A surface made of an exposed strand edge, a largely nonpolar helix face and a loop of mixed polarity asks a binder to satisfy backbone hydrogen bonds while fitting around bulky side chains. The target here, a universal stress protein from Bacillales, presents such a site.

Target sequence: MYKRILIAVDGSENSQRAAYHAAWLATVSPNASVTVLYVLNYDRTRTDVILDADVADLHLKRKEQIEPILDIFGKQQVKHELVIRHGEPSPTIVAYANEEQFDLVIIGSRGLNSFQEMLLGSVSHKVAKRVTAPVLIIK

Starting minibinder, 64 residues: MSRELRERFGIRRVVDPEGLPGYLVEDRETGEVFYVFLKSNSERELVRLVELYLEVAERERRQR

Here is the predicted structure of the unmutated complex.
């Protein structure tokens, strides 16, 4: 069954719903564990870091965004770990998922869907196309 | 796939605008929707994932 589950998060509410699904899937899979991958894109945060000693505030914001997700796994007694990587989201997620040989990859989607078509954001599309494991995208 | 699964879940093949095939799964009881992309495009693996989701949903209901 699924033993090594990867969830890629960006701290949004979509990530929390994805984490909920990952936690429950892990509870029904024997010996399952969840790796939470949080990808930081320095280009988007570089100005905040440069201006002053806001490094502590940035770390606090990251912790506040991720802590509810980690709490989901803790409350359900799911084995989990947090992995933080720096880089562009799509290539970082794809590389990590394929190199570490996860059995299932879960991500949340912010994209709007047409009634008859699937509309994926750029990150979701590249992950679904290039990750070799099954990919579950939670709206 | 069991009768219960067919009655609870709507499953439809979908294609994104660039041609990537996948599945749209709707849980008719909760209204939740998710997409599944499989390397094999195996309907059997899809059914297995939906069966696990049903087991999860039933455990959650019992914990209410």

All structures and outcomes below come from computer prediction, not measurement, and real binding may differ. Each design makes substitutions in the reference, the best binder so far.

## Design 1

Q: What does Leu52→Phe, in the binder's second helix, do?

A: Predicted affinity is higher, and this becomes the reference. Phe52 keeps leucine's contacts with target Met1, Tyr2 and Leu25 and adds Val28. The larger ring probably fills this nonpolar patch more completely.

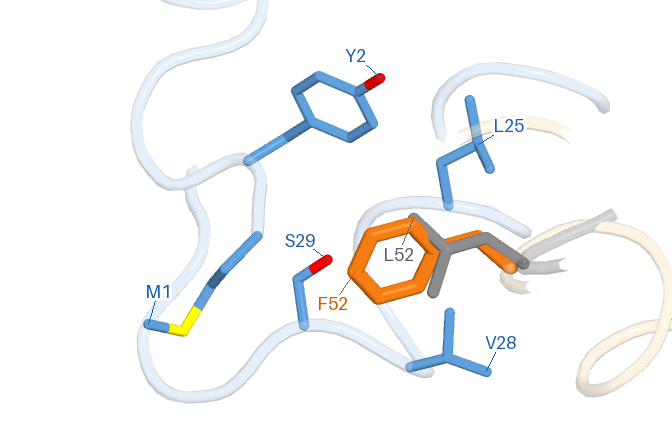
Leu52→Phe, with the old side chain gray, the new one orange, and target Met1, Tyr2, Leu25 and Val28 blue. Throughout, dashed lines are the polar contacts of just the one model drawn; the text counts only contacts that most of the models share.

## Design 2

Q: How does Leu49→Phe/Val56→Gln, in the same helix, fare?

A: It is far inferior by the score. Leu49 lies against target Tyr2, Leu25 and Leu136, and Val56 against target Trp24 and Val28. The variant cannot be placed reliably, so crowding at 49 and misplaced polarity at 56 remain guesses.

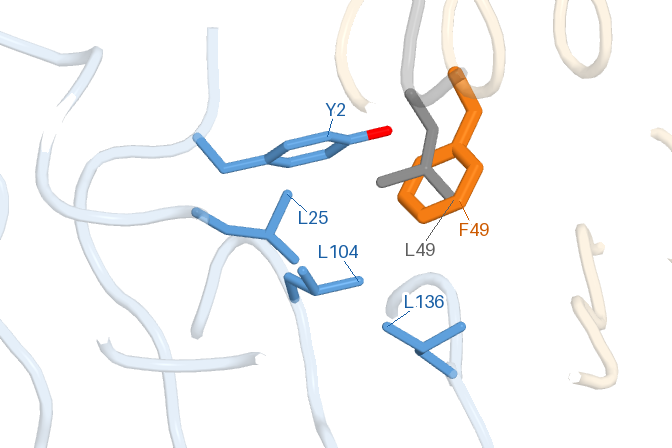
Leu49→Phe among target Tyr2, Leu25, Leu104 and Leu136.

## Design 3

Q: What follows from Pro17→Asn, in the loop after the first strand?

A: The design is predicted to bind better and is carried forward. Proline only grazes the target, whereas Asn17 pairs backbones with target Met118, rests on Leu119 and hydrogen-bonds to the Leu120 backbone. Unlike proline, asparagine has a backbone NH and a polar side chain, which plausibly suit this exposed loop.

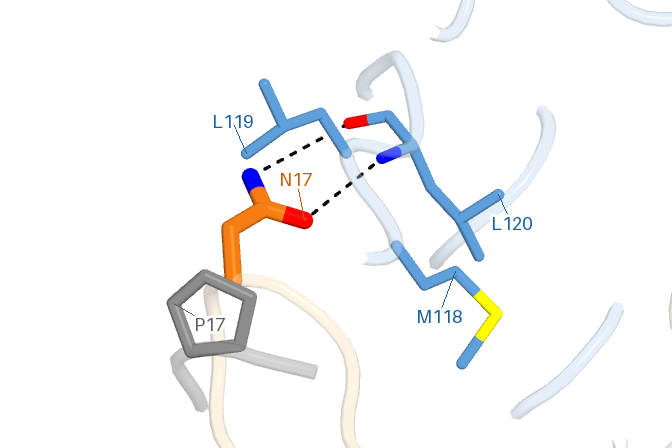
Pro17→Asn beside target Met118, Leu119 and Leu120.

## Design 4

Q: What happens with Phe34→Tyr/Tyr35→Ala, in the third strand?

A: Predicted affinity is much lower. Tyr35 covers target Leu112, Met118, Ile137 and Lys139 and pairs backbones with Ile137, while alanine hardly makes contact. The binder shifts: Tyr34 pairs with target Lys139, and Asn17 loses its backbone bond to target Met118.

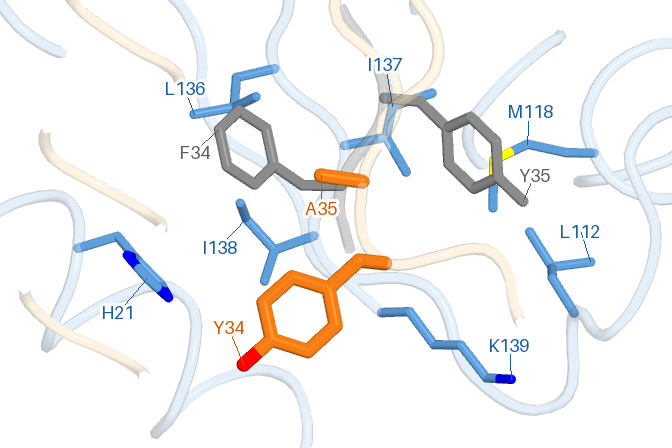
Phe34→Tyr/Tyr35→Ala with target His21, Met118 and Leu136 through Lys139.

## Design 5

Q: And Phe34→Tyr alone?

A: It is predicted to bind worse. The ring still meets target His21 and Ile138 and adds Leu136, but binder Val36 and Leu49 lose that leucine. The hydroxyl may be awkward to bury. The steeper drop in Design 4 suggests that removing Tyr35 does further harm.

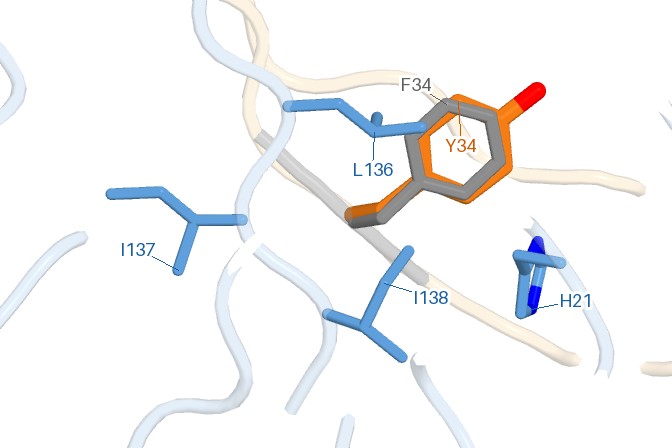
Phe34→Tyr near target His21, Leu136 and Ile138.

## Design 6

Q: How does Glu60→Arg, late in the second helix, compare?

A: Predicted affinity is about the same, so the reference stays. Arginine lies against target Trp24, which glutamate only brushes, showing that an added contact need not bring a gain.

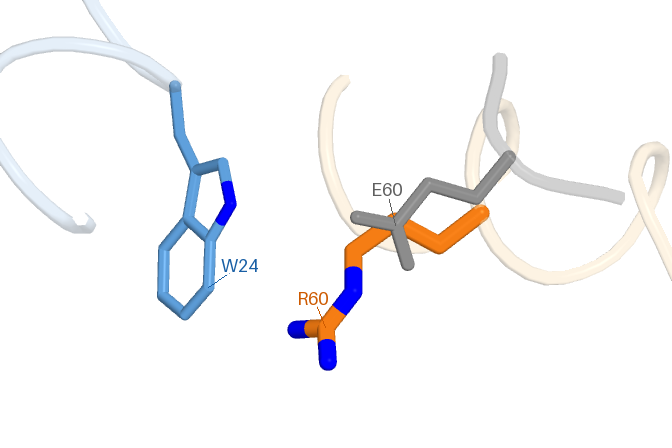
Glu60→Arg beside target Trp24.

## Design 7

Q: What comes of Leu20→Gln/Glu32→Gln, in the second and third strands?

A: The pair is inferior by the score. Leu20 touches target His125, Ala128 and Lys129, and glutamine retains only Lys129. Binder position 32 also loses its hydrogen bond to target His21. Either loss could be responsible.

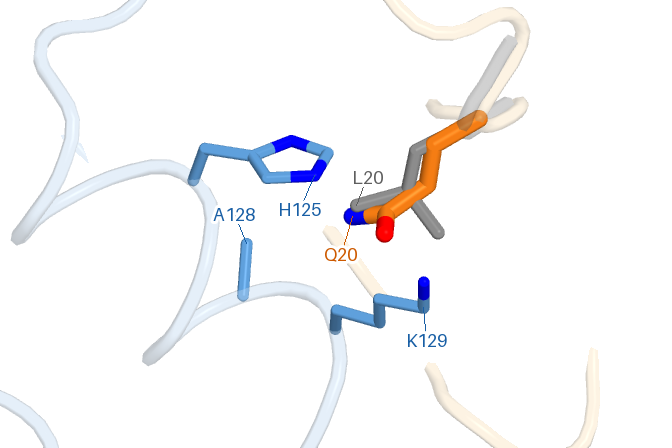
Leu20→Gln with target His125, Ala128 and Lys129.

## Design 8

Q: What does Asp16→Leu/Asn17→Trp do where the first strand ends?

A: Predicted affinity is lower. Leu16 still touches target Met118 and Leu120 but cannot make aspartate's hydrogen bond to His125. Trp17 reaches target His125 instead, giving up the bonds to Met118 and Leu120. Nonpolar bulk seems a poor trade for these polar links.

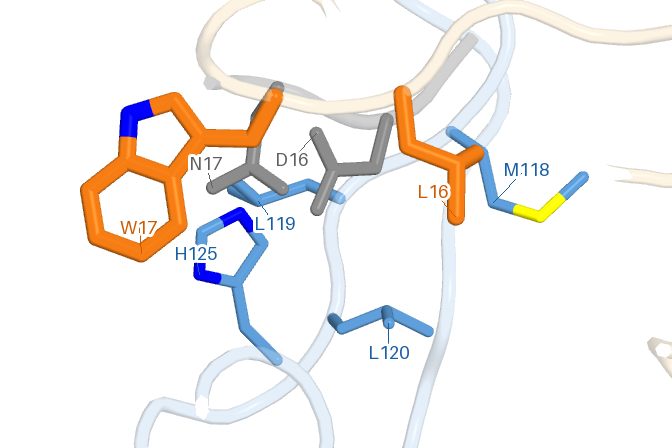
Asp16→Leu/Asn17→Trp beside target Met118, Leu119, Leu120 and His125.

## Design 9

Q: How does Glu55→Tyr, in the second helix, fare?

A: It is roughly level by the score and is not kept. Both side chains rest on target Val28. Binder Arg59 gains a hydrogen bond to target Thr27 while Val56 loses target Val28, changes that may cancel.

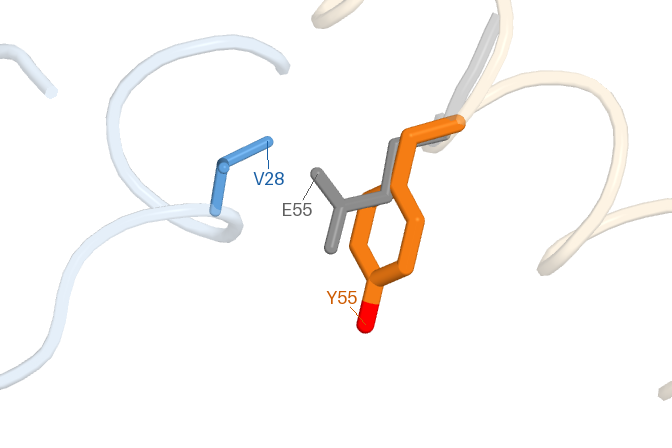
Glu55→Tyr next to target Val28.

## Design 10

Q: What is the effect of Arg12→Leu, in the first strand?

A: This design is predicted to bind worse. Arg12 has no consistent partner in the reference, and leucine merely skims target Gln116, so the contacts do not explain the result.

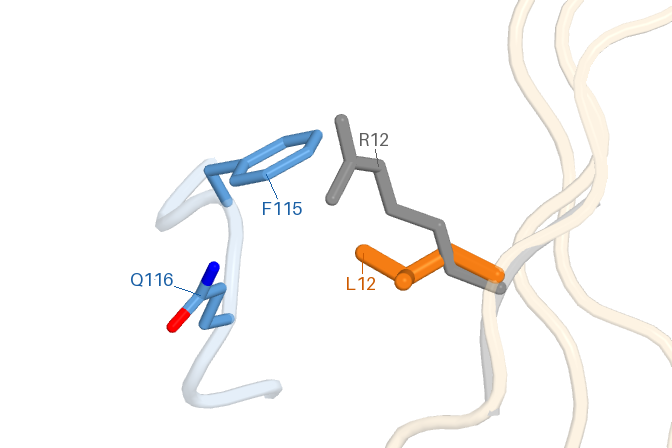
Arg12→Leu near target Phe115 and Gln116.

## Design 11

Q: What about Val15→His, further along that strand?

A: Predicted affinity is essentially unchanged, and valine stays. Either residue only grazes the target around Met118, suggesting a peripheral position.

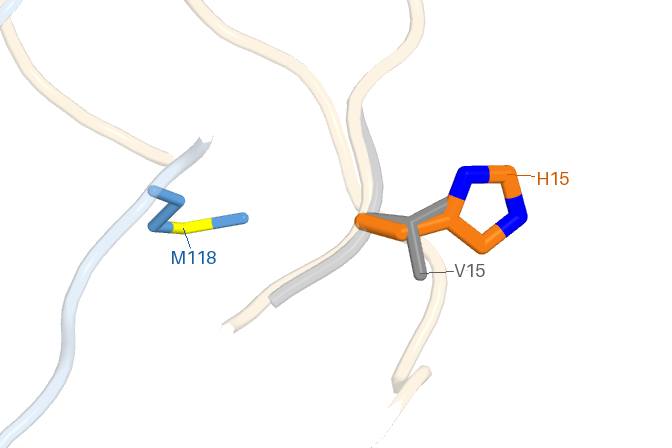
Val15→His beside target Met118.

## Design 12

Q: What results from Glu26→Arg/Leu49→Glu, in the second strand and second helix?

A: Predicted affinity is far lower, and no dependable complex emerges. Glu26 has no stable target contact, whereas Leu49 sits among target Tyr2, Leu25 and Leu136. Burying a charge there is the likelier cause, though neither substitution is tested alone.

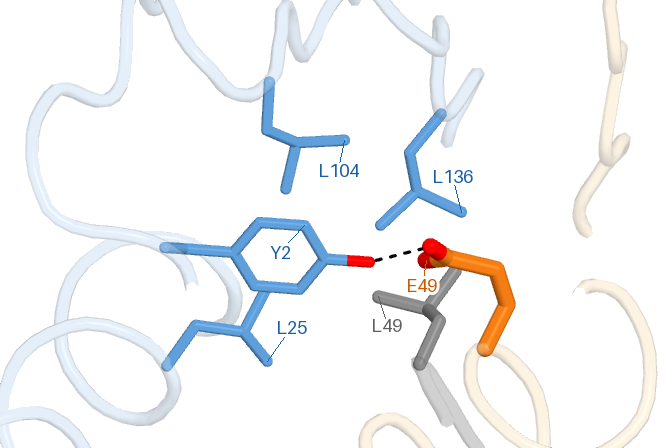
Leu49→Glu among target Tyr2, Leu25, Leu104 and Leu136.

## Design 13

Q: How does Asp16→Glu/Phe52→Leu, in the first strand and second helix, compare?

A: It is predicted to bind much worse. Despite keeping the charge, Glu16 loses target Met118, Leu120 and His125, and binder Asn17 lets go of the target loop too. Leu52 retains only target Leu25. Two separate parts of the interface appear to weaken together.

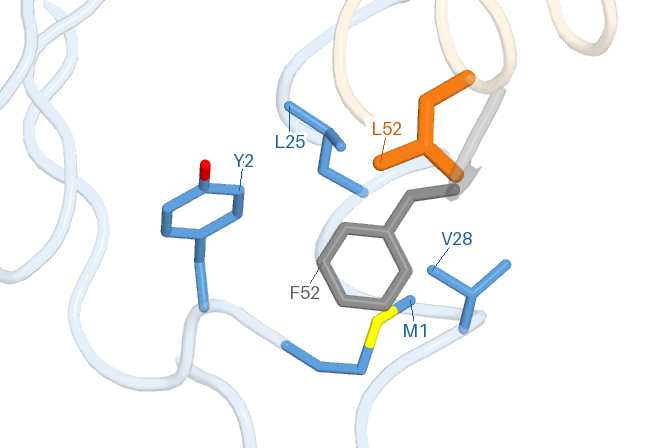
Phe52→Leu with target Met1, Tyr2, Leu25 and Val28.

## Design 14

Q: What does Glu18→Arg/Val56→Ala, in a loop and the second helix, do?

A: It is superior by the score and becomes the reference. Arg18 stays on target His125 and adds a hydrogen bond to the Leu120 backbone. Ala56 keeps target Trp24 and trades Val28 for Leu25, while binder Ala57 now reaches Trp24. The new bond, a closer-seated helix or both may contribute.

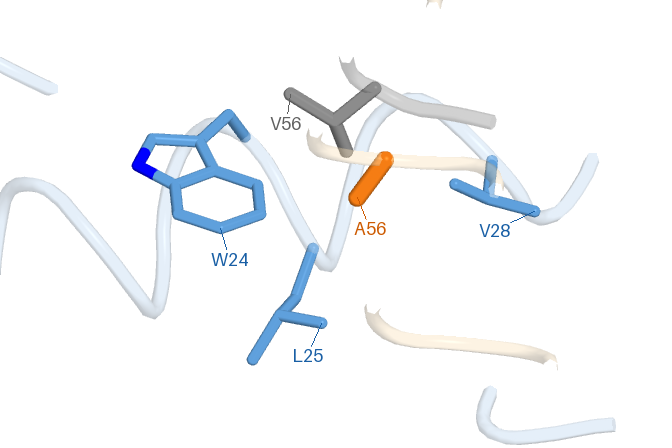
Val56→Ala near target Trp24, Leu25 and Val28.

## Design 15

Q: What follows from Val33→Ile/Ala57→Arg, in the third strand and second helix?

A: Predicted affinity is higher, and both substitutions are kept. Ile33 touches target Lys139 less than valine does, Arg57 remains on target Trp24, and binder Glu32 regains a hydrogen bond to target His21 lost in Design 14. Arginine can stack favorably on tryptophan, but its share of the gain is unknown.

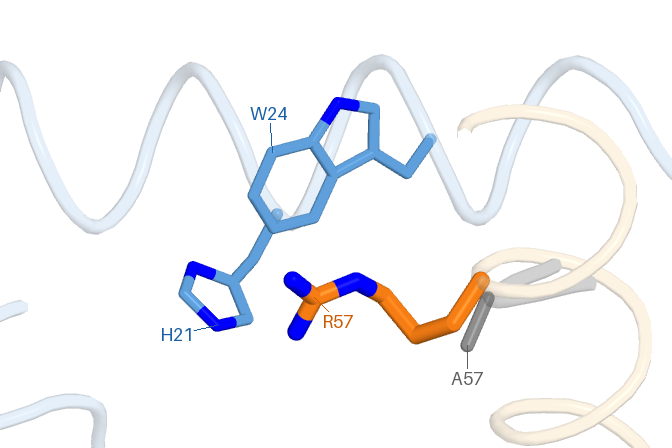
Ala57→Arg beside target His21 and Trp24.

## Design 16

Q: How does Arg59→Lys, in the second helix, fare?

A: The two are about equal by the score, so arginine stays. Both hydrogen-bond to the backbone of target Thr27, with packing moving from Val28 to Thr27. Either long, basic side chain apparently serves.

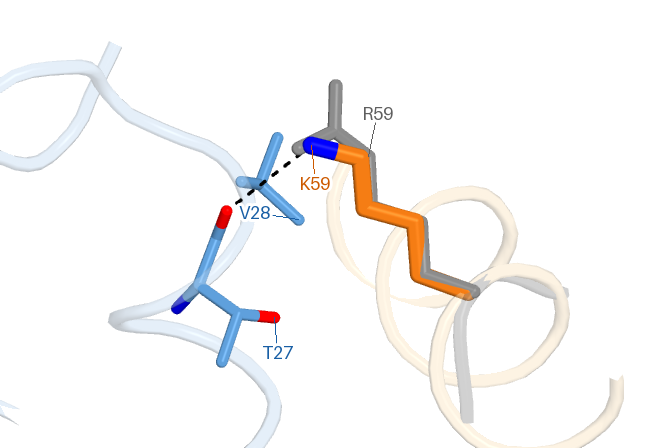
Arg59→Lys with target Thr27 and Val28.

## Design 17

Q: What happens with Leu38→Arg/Glu45→Gln, in the loop after the third strand and the helix beyond?

A: The design is predicted to bind far worse. Arg38 keeps leucine's contact with target Pro134, position 45 remains marginal, and binder Glu32 loses its bond to target His21. A charge may suit the proline surface poorly, but these modest changes hardly explain so large a drop.

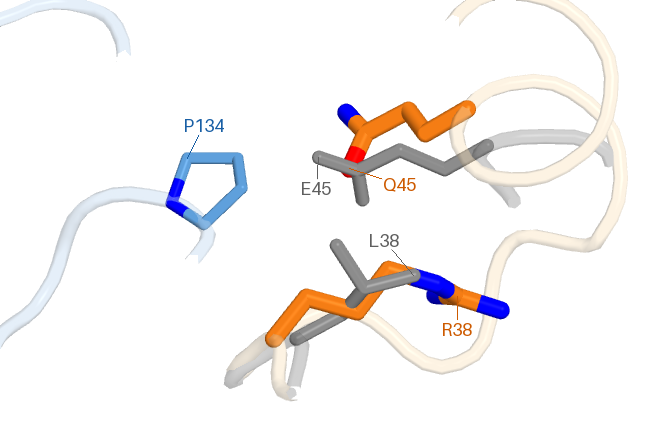
Leu38→Arg/Glu45→Gln near target Pro134.

## What this target wants

Design 15 is the best overall, with predicted affinity far higher than at the start. It carries Pro17→Asn/Glu18→Arg/Val33→Ile/Leu52→Phe/Val56→Ala/Ala57→Arg.

Final sequence: MSRELRERFGIRRVVDNRGLPGYLVEDRETGEIFYVFLKSNSERELVRLVEFYLEARERERRQR

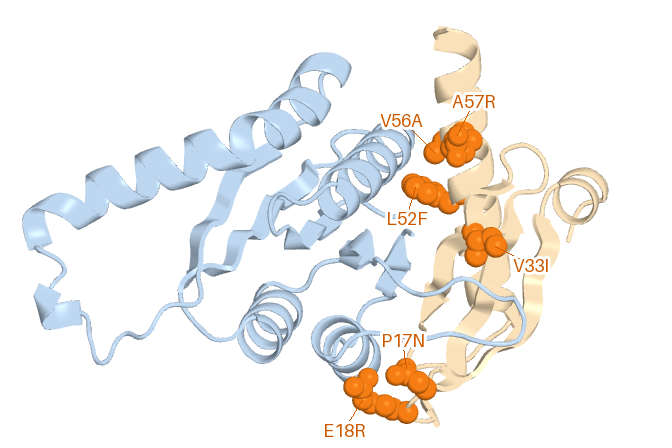
The final complex, with the target pale blue, the binder pale orange and side chains that differ from the start as orange spheres.

The predictions favor an aromatic binder strand along target Val135 to Lys139. Phe34 covers target Leu136 and Ile138, while binder Tyr35 and Phe37 pair with the target backbone and reach its Met118. Facing the target's Met118 to Leu120 loop and His125, they favor hydrogen bonding from Asp16, Asn17 and possibly Arg18, with nonpolar Leu20 alongside.

On the binder helix, the preferred residues are Leu49 and the larger Phe52 for the patch around target Tyr2 and Leu25. Small Ala56 and long Arg57 lie against target Trp24, although each gains only as part of a pair.

Binder positions 15, 55, 59 and 60 tolerate the substitutions tried. The predictions argue against tyrosine at 34 and leucine at 12 and, on the evidence of paired substitutions, against shrinking Tyr35, replacing Asp16, Asn17 or Leu49, or making Leu20 or Leu38 polar.